Interviewer: The target is LptA, the lipopolysaccharide transport periplasmic protein of Helicobacter pylori.

Target sequence: KKKTKTAVIQGNVQIKKGKDRLFADKVSVFLNDKRKPERYEATGNTHFNIFTEDNREISGSADKLIYNALNGEYKLLQNAVVREVGKSNVITGDEIILNKAKGYADVLGSAKRPAKFVFDMEDINEENRKAKLKKKGAKEKP

Starting minibinder: MSKISIKLFDGGDVIKEIELNPSEVESIILKKKHLIIRFKSGRKDEEYEMKDSVEIEVSNSRVRSPLNFLIYPIIR

The predicted pose of the binder on its target:
Amino acid sequence: KKKTKTAVIQGNVQIKKGKDRLFADKVSVFLNDKRKPERYEATGNTHFNIFTEDNREISGSADKLIYNALNGEYKLLQNAVVREVGKSNVITGDEIILNKAKGYADVLGSAKRPAKFVFDMEDINEENRKAKLKKKGAKEKP
Amino acid sequence: MSKISIKLFDGGDVIKEIELNPSEVESIILKKKHLIIRFKSGRKDEEYEMKDSVEIEVSNSRVRSPLNFLIYPIIR
């Protein structure tokens, strides 16, 4: 039987990785055989702020959060909410899995808490205009 | 039972409601003021103009969305 090594941190926990922040009342850190963290499990007032490669701030919360260091996935369990800070865009569900390096969110919906996506057309239109201007600008710069 | 419900809003008013079977839907795409529904069966795309906002709910299913707000549901 393989023994796992776990470190537990309690009391207004804040974990920093670059600009990213994770907040919780309790975080369990699961270490591999080389004493390197491979998984973080956070509970109690769990929320986070992370930044995409294009510097868009994403915030989220859930009853429990699991970060898997091996695949870069943030798993938000129970009452999951993810939003872009400063925008109206919101994703909610029973479970949300985020991978910011690969740029996706997987949202699990149940009957009680369906996967819900809310998008504001002003935000969508602005993103389309920005992408169009970048393409035009790059094309016109010799 | 899995279900997709889409509501299109103009201001605070629901101006369109769409109900879909996830087993028939390949993807839902938000592009250039339009919501586009692509179907697995080769059925013609359905396209709806979006006014102010859109709300999409998917029950009893898992949906993949890009973080850049393009929606590409994965229906199983």

Designer: Every structure and outcome here is a computer prediction, with binding judged by a model's interface score rather than measured.

Interviewer: The first design changes the binder's R64, a strand residue that lies against target Y104 and forms a salt bridge with D106. What does R64K do?

Designer: It is predicted to be tolerated, and the starting design remains the incumbent. Lysine keeps Y104 but loses D106, which pairs with binder R62 instead, perhaps compensating.

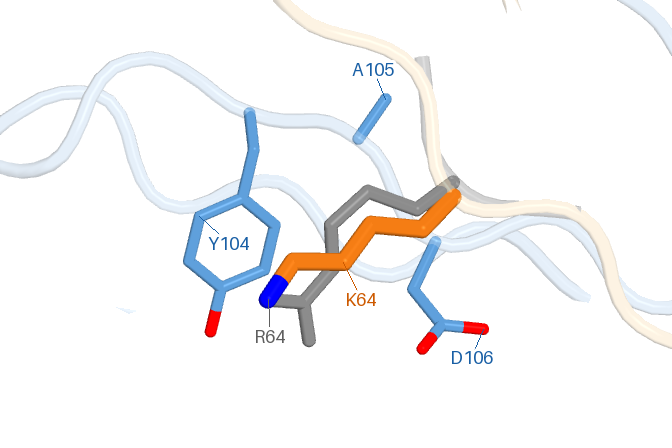
R64K beside target Y104, A105 and D106, with the old side chain gray, the new one orange and target residues blue. Only one of the repeated predictions is pictured each time, with dashes for its possible hydrogen bonds; only those that persist from model to model count as bonds in the text.

Interviewer: What about I56W with L67N? I56 meets target F117 through backbone and side chain, while loop residue L67 contacts K100, G103 and Y104.

Designer: The pair is expected to reduce affinity sharply, and no reliable complex emerges. Tryptophan may crowd the interface, or asparagine may forfeit leucine's nonpolar packing.

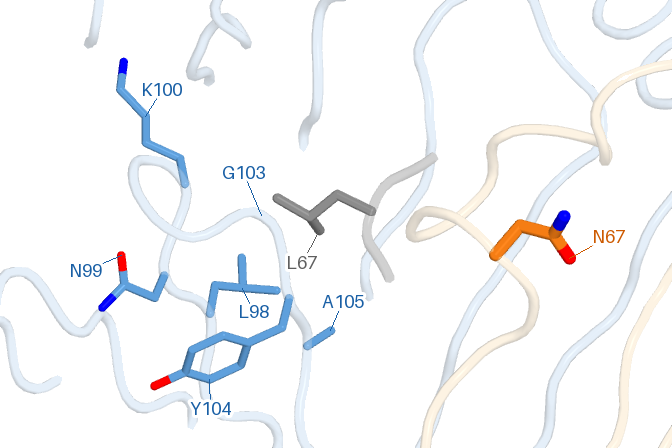
L67N laid onto the earlier pose, near target K100, G103 and Y104.

Interviewer: And F69K, where the loop phenylalanine rests on target N89 and F119?

Designer: The score hardly moves. Lysine only grazes target D54 and R56, so the ring's contacts appear dispensable.

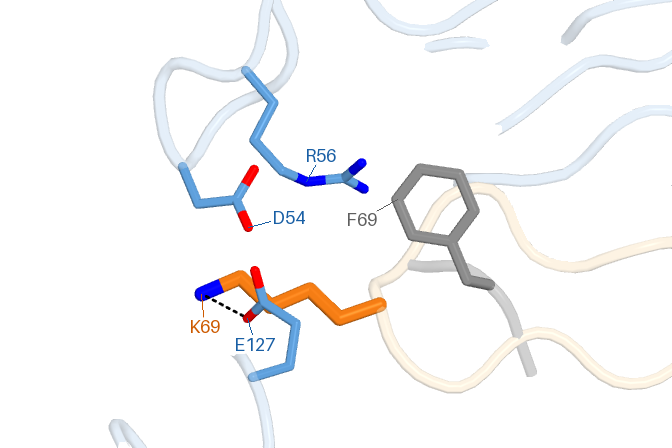
F69K near target D54, R56 and E127, with the old binder laid onto the new pose.

Interviewer: Next come K33I and R62A. K33 brushes target M121 from a loop; R62 pairs with E95 and lies across D106 and L108.

Designer: Together they are predicted to be neutral. Isoleucine still just brushes M121, and alanine keeps only L108, suggesting the E95 salt bridge matters little.

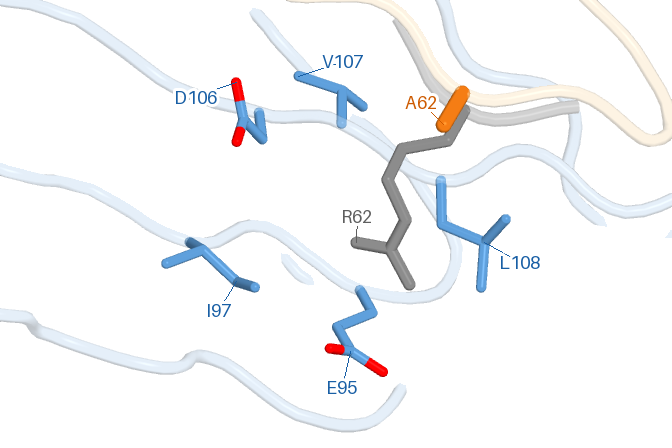
R62A near target E95, D106 and L108.

Interviewer: E57 sits in the strand against target P114 and K116. How does E57S fare?

Designer: It scores level with the incumbent. Serine retains P114, while its K116 contact and binder E55's salt bridge to K116 disappear. Neither seems essential.

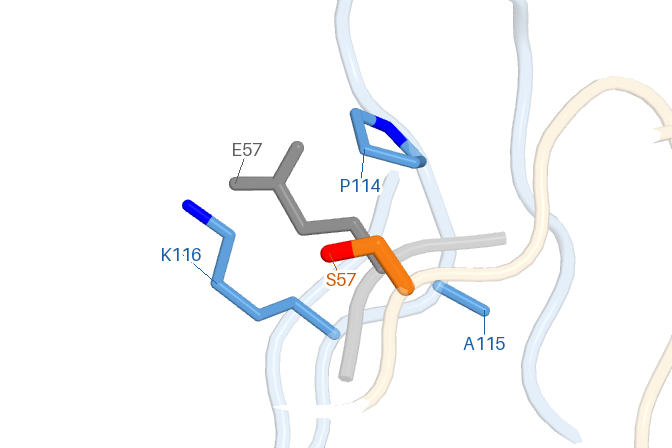
E57S beside target P114, A115 and K116.

Interviewer: Then take E55L with N60A. E55 has that bridge to target K116; N60 contacts S110 and hydrogen-bonds to the G109 and A111 backbones.

Designer: This design is inferior by the score. Leucine still touches K116, without the charge, and alanine keeps only the G109 backbone bond. Since the K116 bridge seemed expendable before, I suspect the lost asparagine contacts, though neither change is isolated.

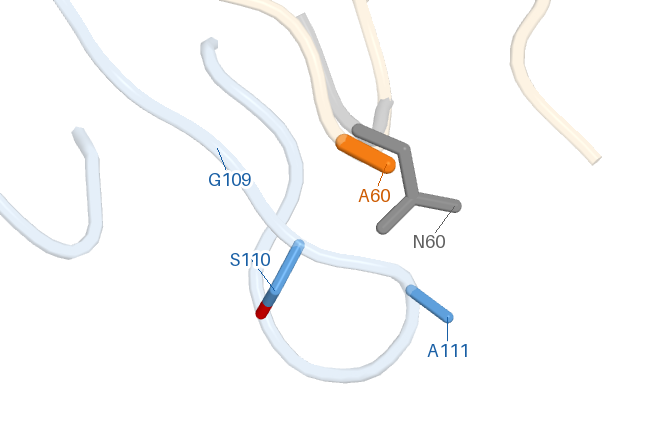
N60A beside target G109, S110 and A111.

Interviewer: What if E55W replaces that K116 partner, alongside V54E? V54 lies on target F119 and bonds to its backbone.

Designer: The combination is predicted to be damaging. Tryptophan reaches target K116 and V118, but E54 makes no stable contact, the binder shifts, and its D52 loses a backbone bond to target M121. A charge probably sits poorly against F119, though tryptophan could contribute.

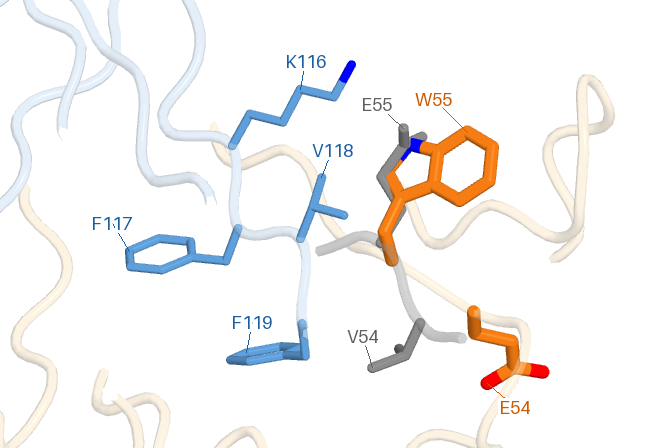
E55W and V54E near target K116, F117, V118 and F119.

Interviewer: How about V58G and S65T? V58 bonds to the backbone of target A115; S65 bonds to that of A105 and touches F117.

Designer: Predicted affinity falls steeply, with no trustworthy pose to inspect. Glycine's flexibility could loosen the pairing strand, but I cannot separate its effect from threonine's.

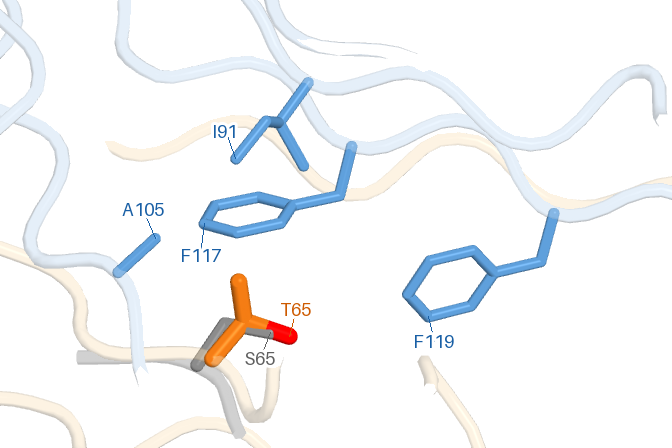
S65T near target I91, A105, F117 and F119.

Interviewer: Back at R62, the partner of target E95, D106 and L108, what does R62K do?

Designer: It is predicted to be tolerated. Lysine forms a salt bridge with D106 and gives up the other two. Like the alanine design, this suggests a permissive position.

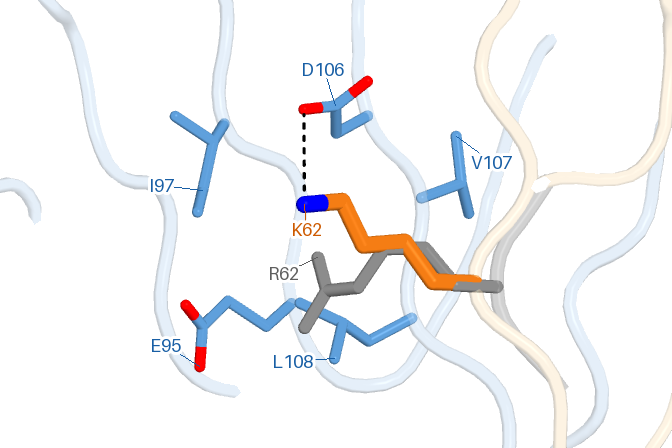
R62K near target E95, D106 and L108.

Interviewer: Loop residue K51 has only a glancing contact with target M121. And K51L?

Designer: Expected affinity is about the same. Leucine comes no closer to real packing, so its nonpolar surface probably goes unused.

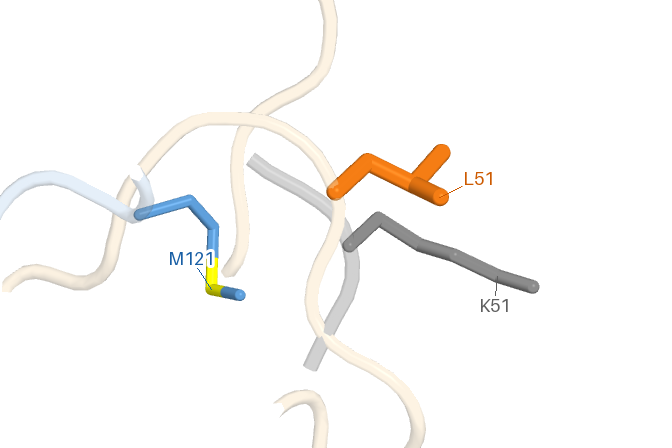
K51L near target M121.

Interviewer: Its neighbor D52 hydrogen-bonds to target M121, backbone to backbone. What happens with D52L?

Designer: The score is essentially unchanged. That bond survives, presumably because it needs no particular side chain.

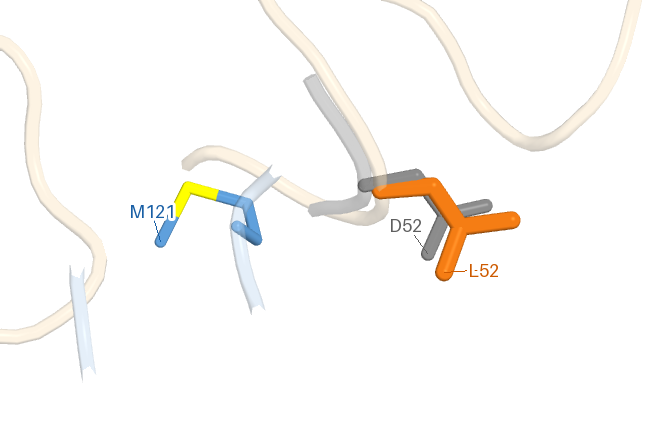
D52L beside target M121.

Interviewer: Now I56T with N68D. I56 rests on target F117, and N68 skims R56 from a loop.

Designer: These changes are expected to reduce affinity. Threonine keeps the backbone bond but loses the packing on F117, and aspartate finds no lasting partner. A smaller, more polar residue probably covers the ring poorly, although N68D may share the cost.

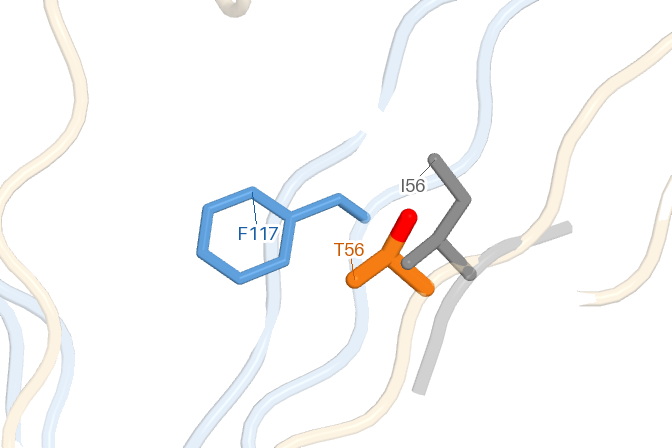
I56T beside target F117.

Interviewer: What of E57R and N60S, replacing contacts with target P114 and K116, and with the G109 to A111 loop?

Designer: The design is far inferior by the score, and its placement is uncertain. Arginine might repel K116, and serine might not reproduce asparagine's loop contacts. Either could be responsible.

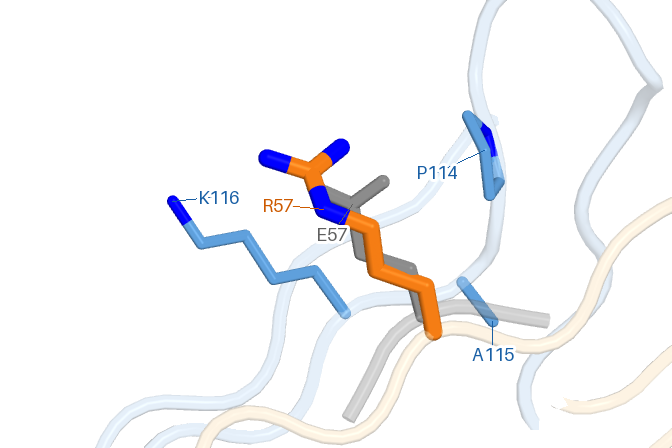
E57R near target P114, A115 and K116.

Interviewer: And K33W with E55Y? K33 is barely within reach of target M121, and E55 pairs with K116.

Designer: The prediction is that they are damaging. Tryptophan merely grazes target N125, tyrosine lies on K116 and V118, and binder V54 loses its packing on F119. Aromatic bulk at 55 may disturb the neighboring fit, though again it comes with another change.

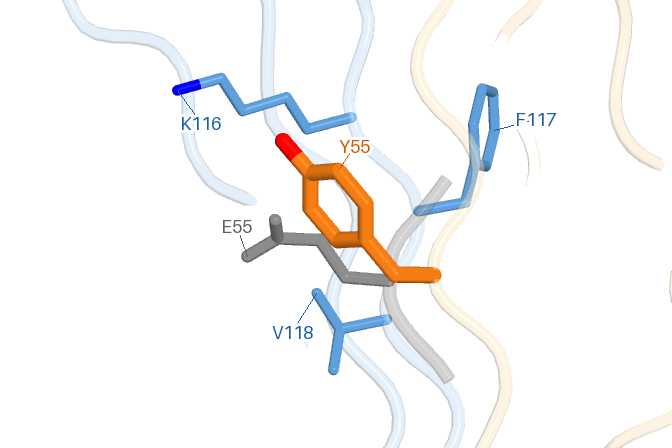
E55Y beside target K116, F117 and V118.

Interviewer: Next are K32D and P73L. Loop residue K32 lightly touches target N128, while P73, in the last strand, has no consistent contact.

Designer: They are predicted to be advantageous, and both carry forward into a new incumbent. Leucine settles on target F117 and F119, and aspartate lightly touches N128 and K132. Covering the rings may help, as may a negative charge near K132; the credit cannot be divided.

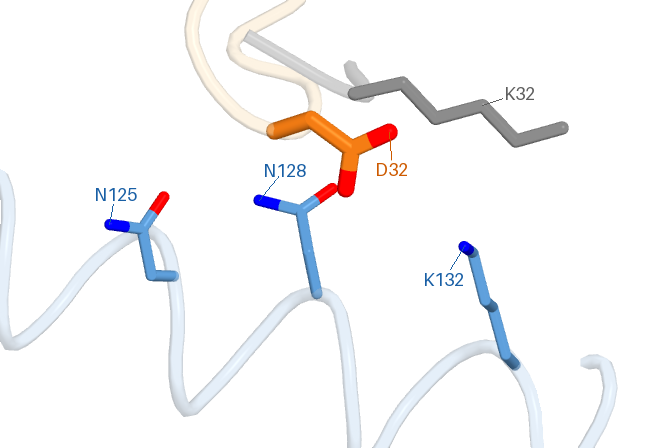
K32D near target N125, N128 and K132.

Interviewer: In that incumbent, S65 makes only its backbone bond to target A105. What does S65I do?

Designer: It is expected to enhance affinity, and it is kept. Isoleucine preserves the bond and packs against target I91 and F117, probably filling nonpolar space that serine leaves open. Binder D32 also gains a salt bridge with target K132, though binder S61 loses its backbone bond to G109. This result makes V58G the likelier culprit in the earlier pairing with S65T, without proving it.

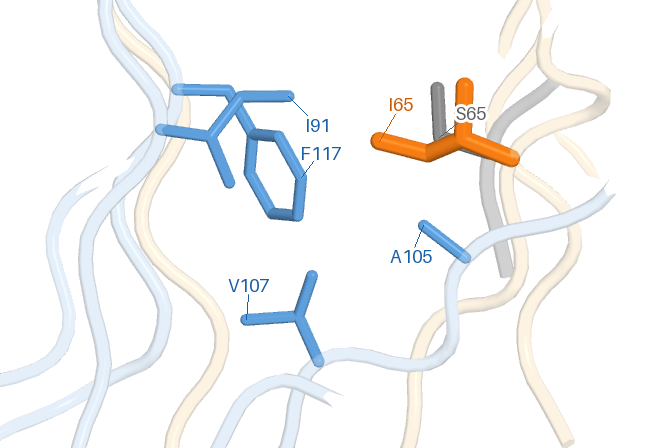
S65I among target I91, A105, V107 and F117.

Interviewer: Which design is best overall?

Designer: The one carrying K32D, P73L and S65I. It is far superior to the start by the score, and its interface is confidently predicted.

Final sequence: MSKISIKLFDGGDVIKEIELNPSEVESIILKDKHLIIRFKSGRKDEEYEMKDSVEIEVSNSRVRIPLNFLIYLIIR

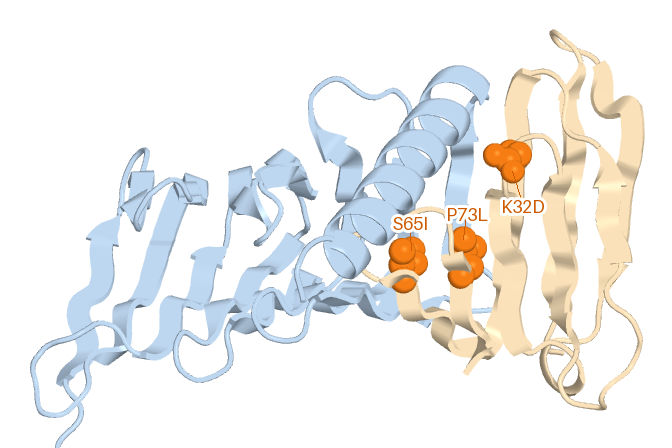
The final complex, with the target pale blue, the binder pale orange and the changed side chains as orange spheres.

Interviewer: What does this target want from a binder?

Designer: The predictions favor strand pairing backed by nonpolar packing. Binder positions 52, 54, 56 and 58 bond to the target backbone from M121 to A115, and 60, 63, 65 and 67 continue from G109 to G103. Aliphatic side chains cover target F117 and F119: I56, V63, I65, L73, L30 and I71. The clearest single gain is isoleucine at 65. The predictions also favor keeping the binder's V54, N60 and L67, and perhaps an acid at 32 facing target K132. Binder positions 51, 52, 62, 64 and 69 accept the substitutions tried, and individual salt bridges seem replaceable.

The warnings all come from paired changes, so they are tentative: avoid glycine at 58, a charge at 54, bulky hydrophobic residues at 55, tryptophan or threonine at 56, arginine at 57, smaller residues at 60 and a polar one at 67.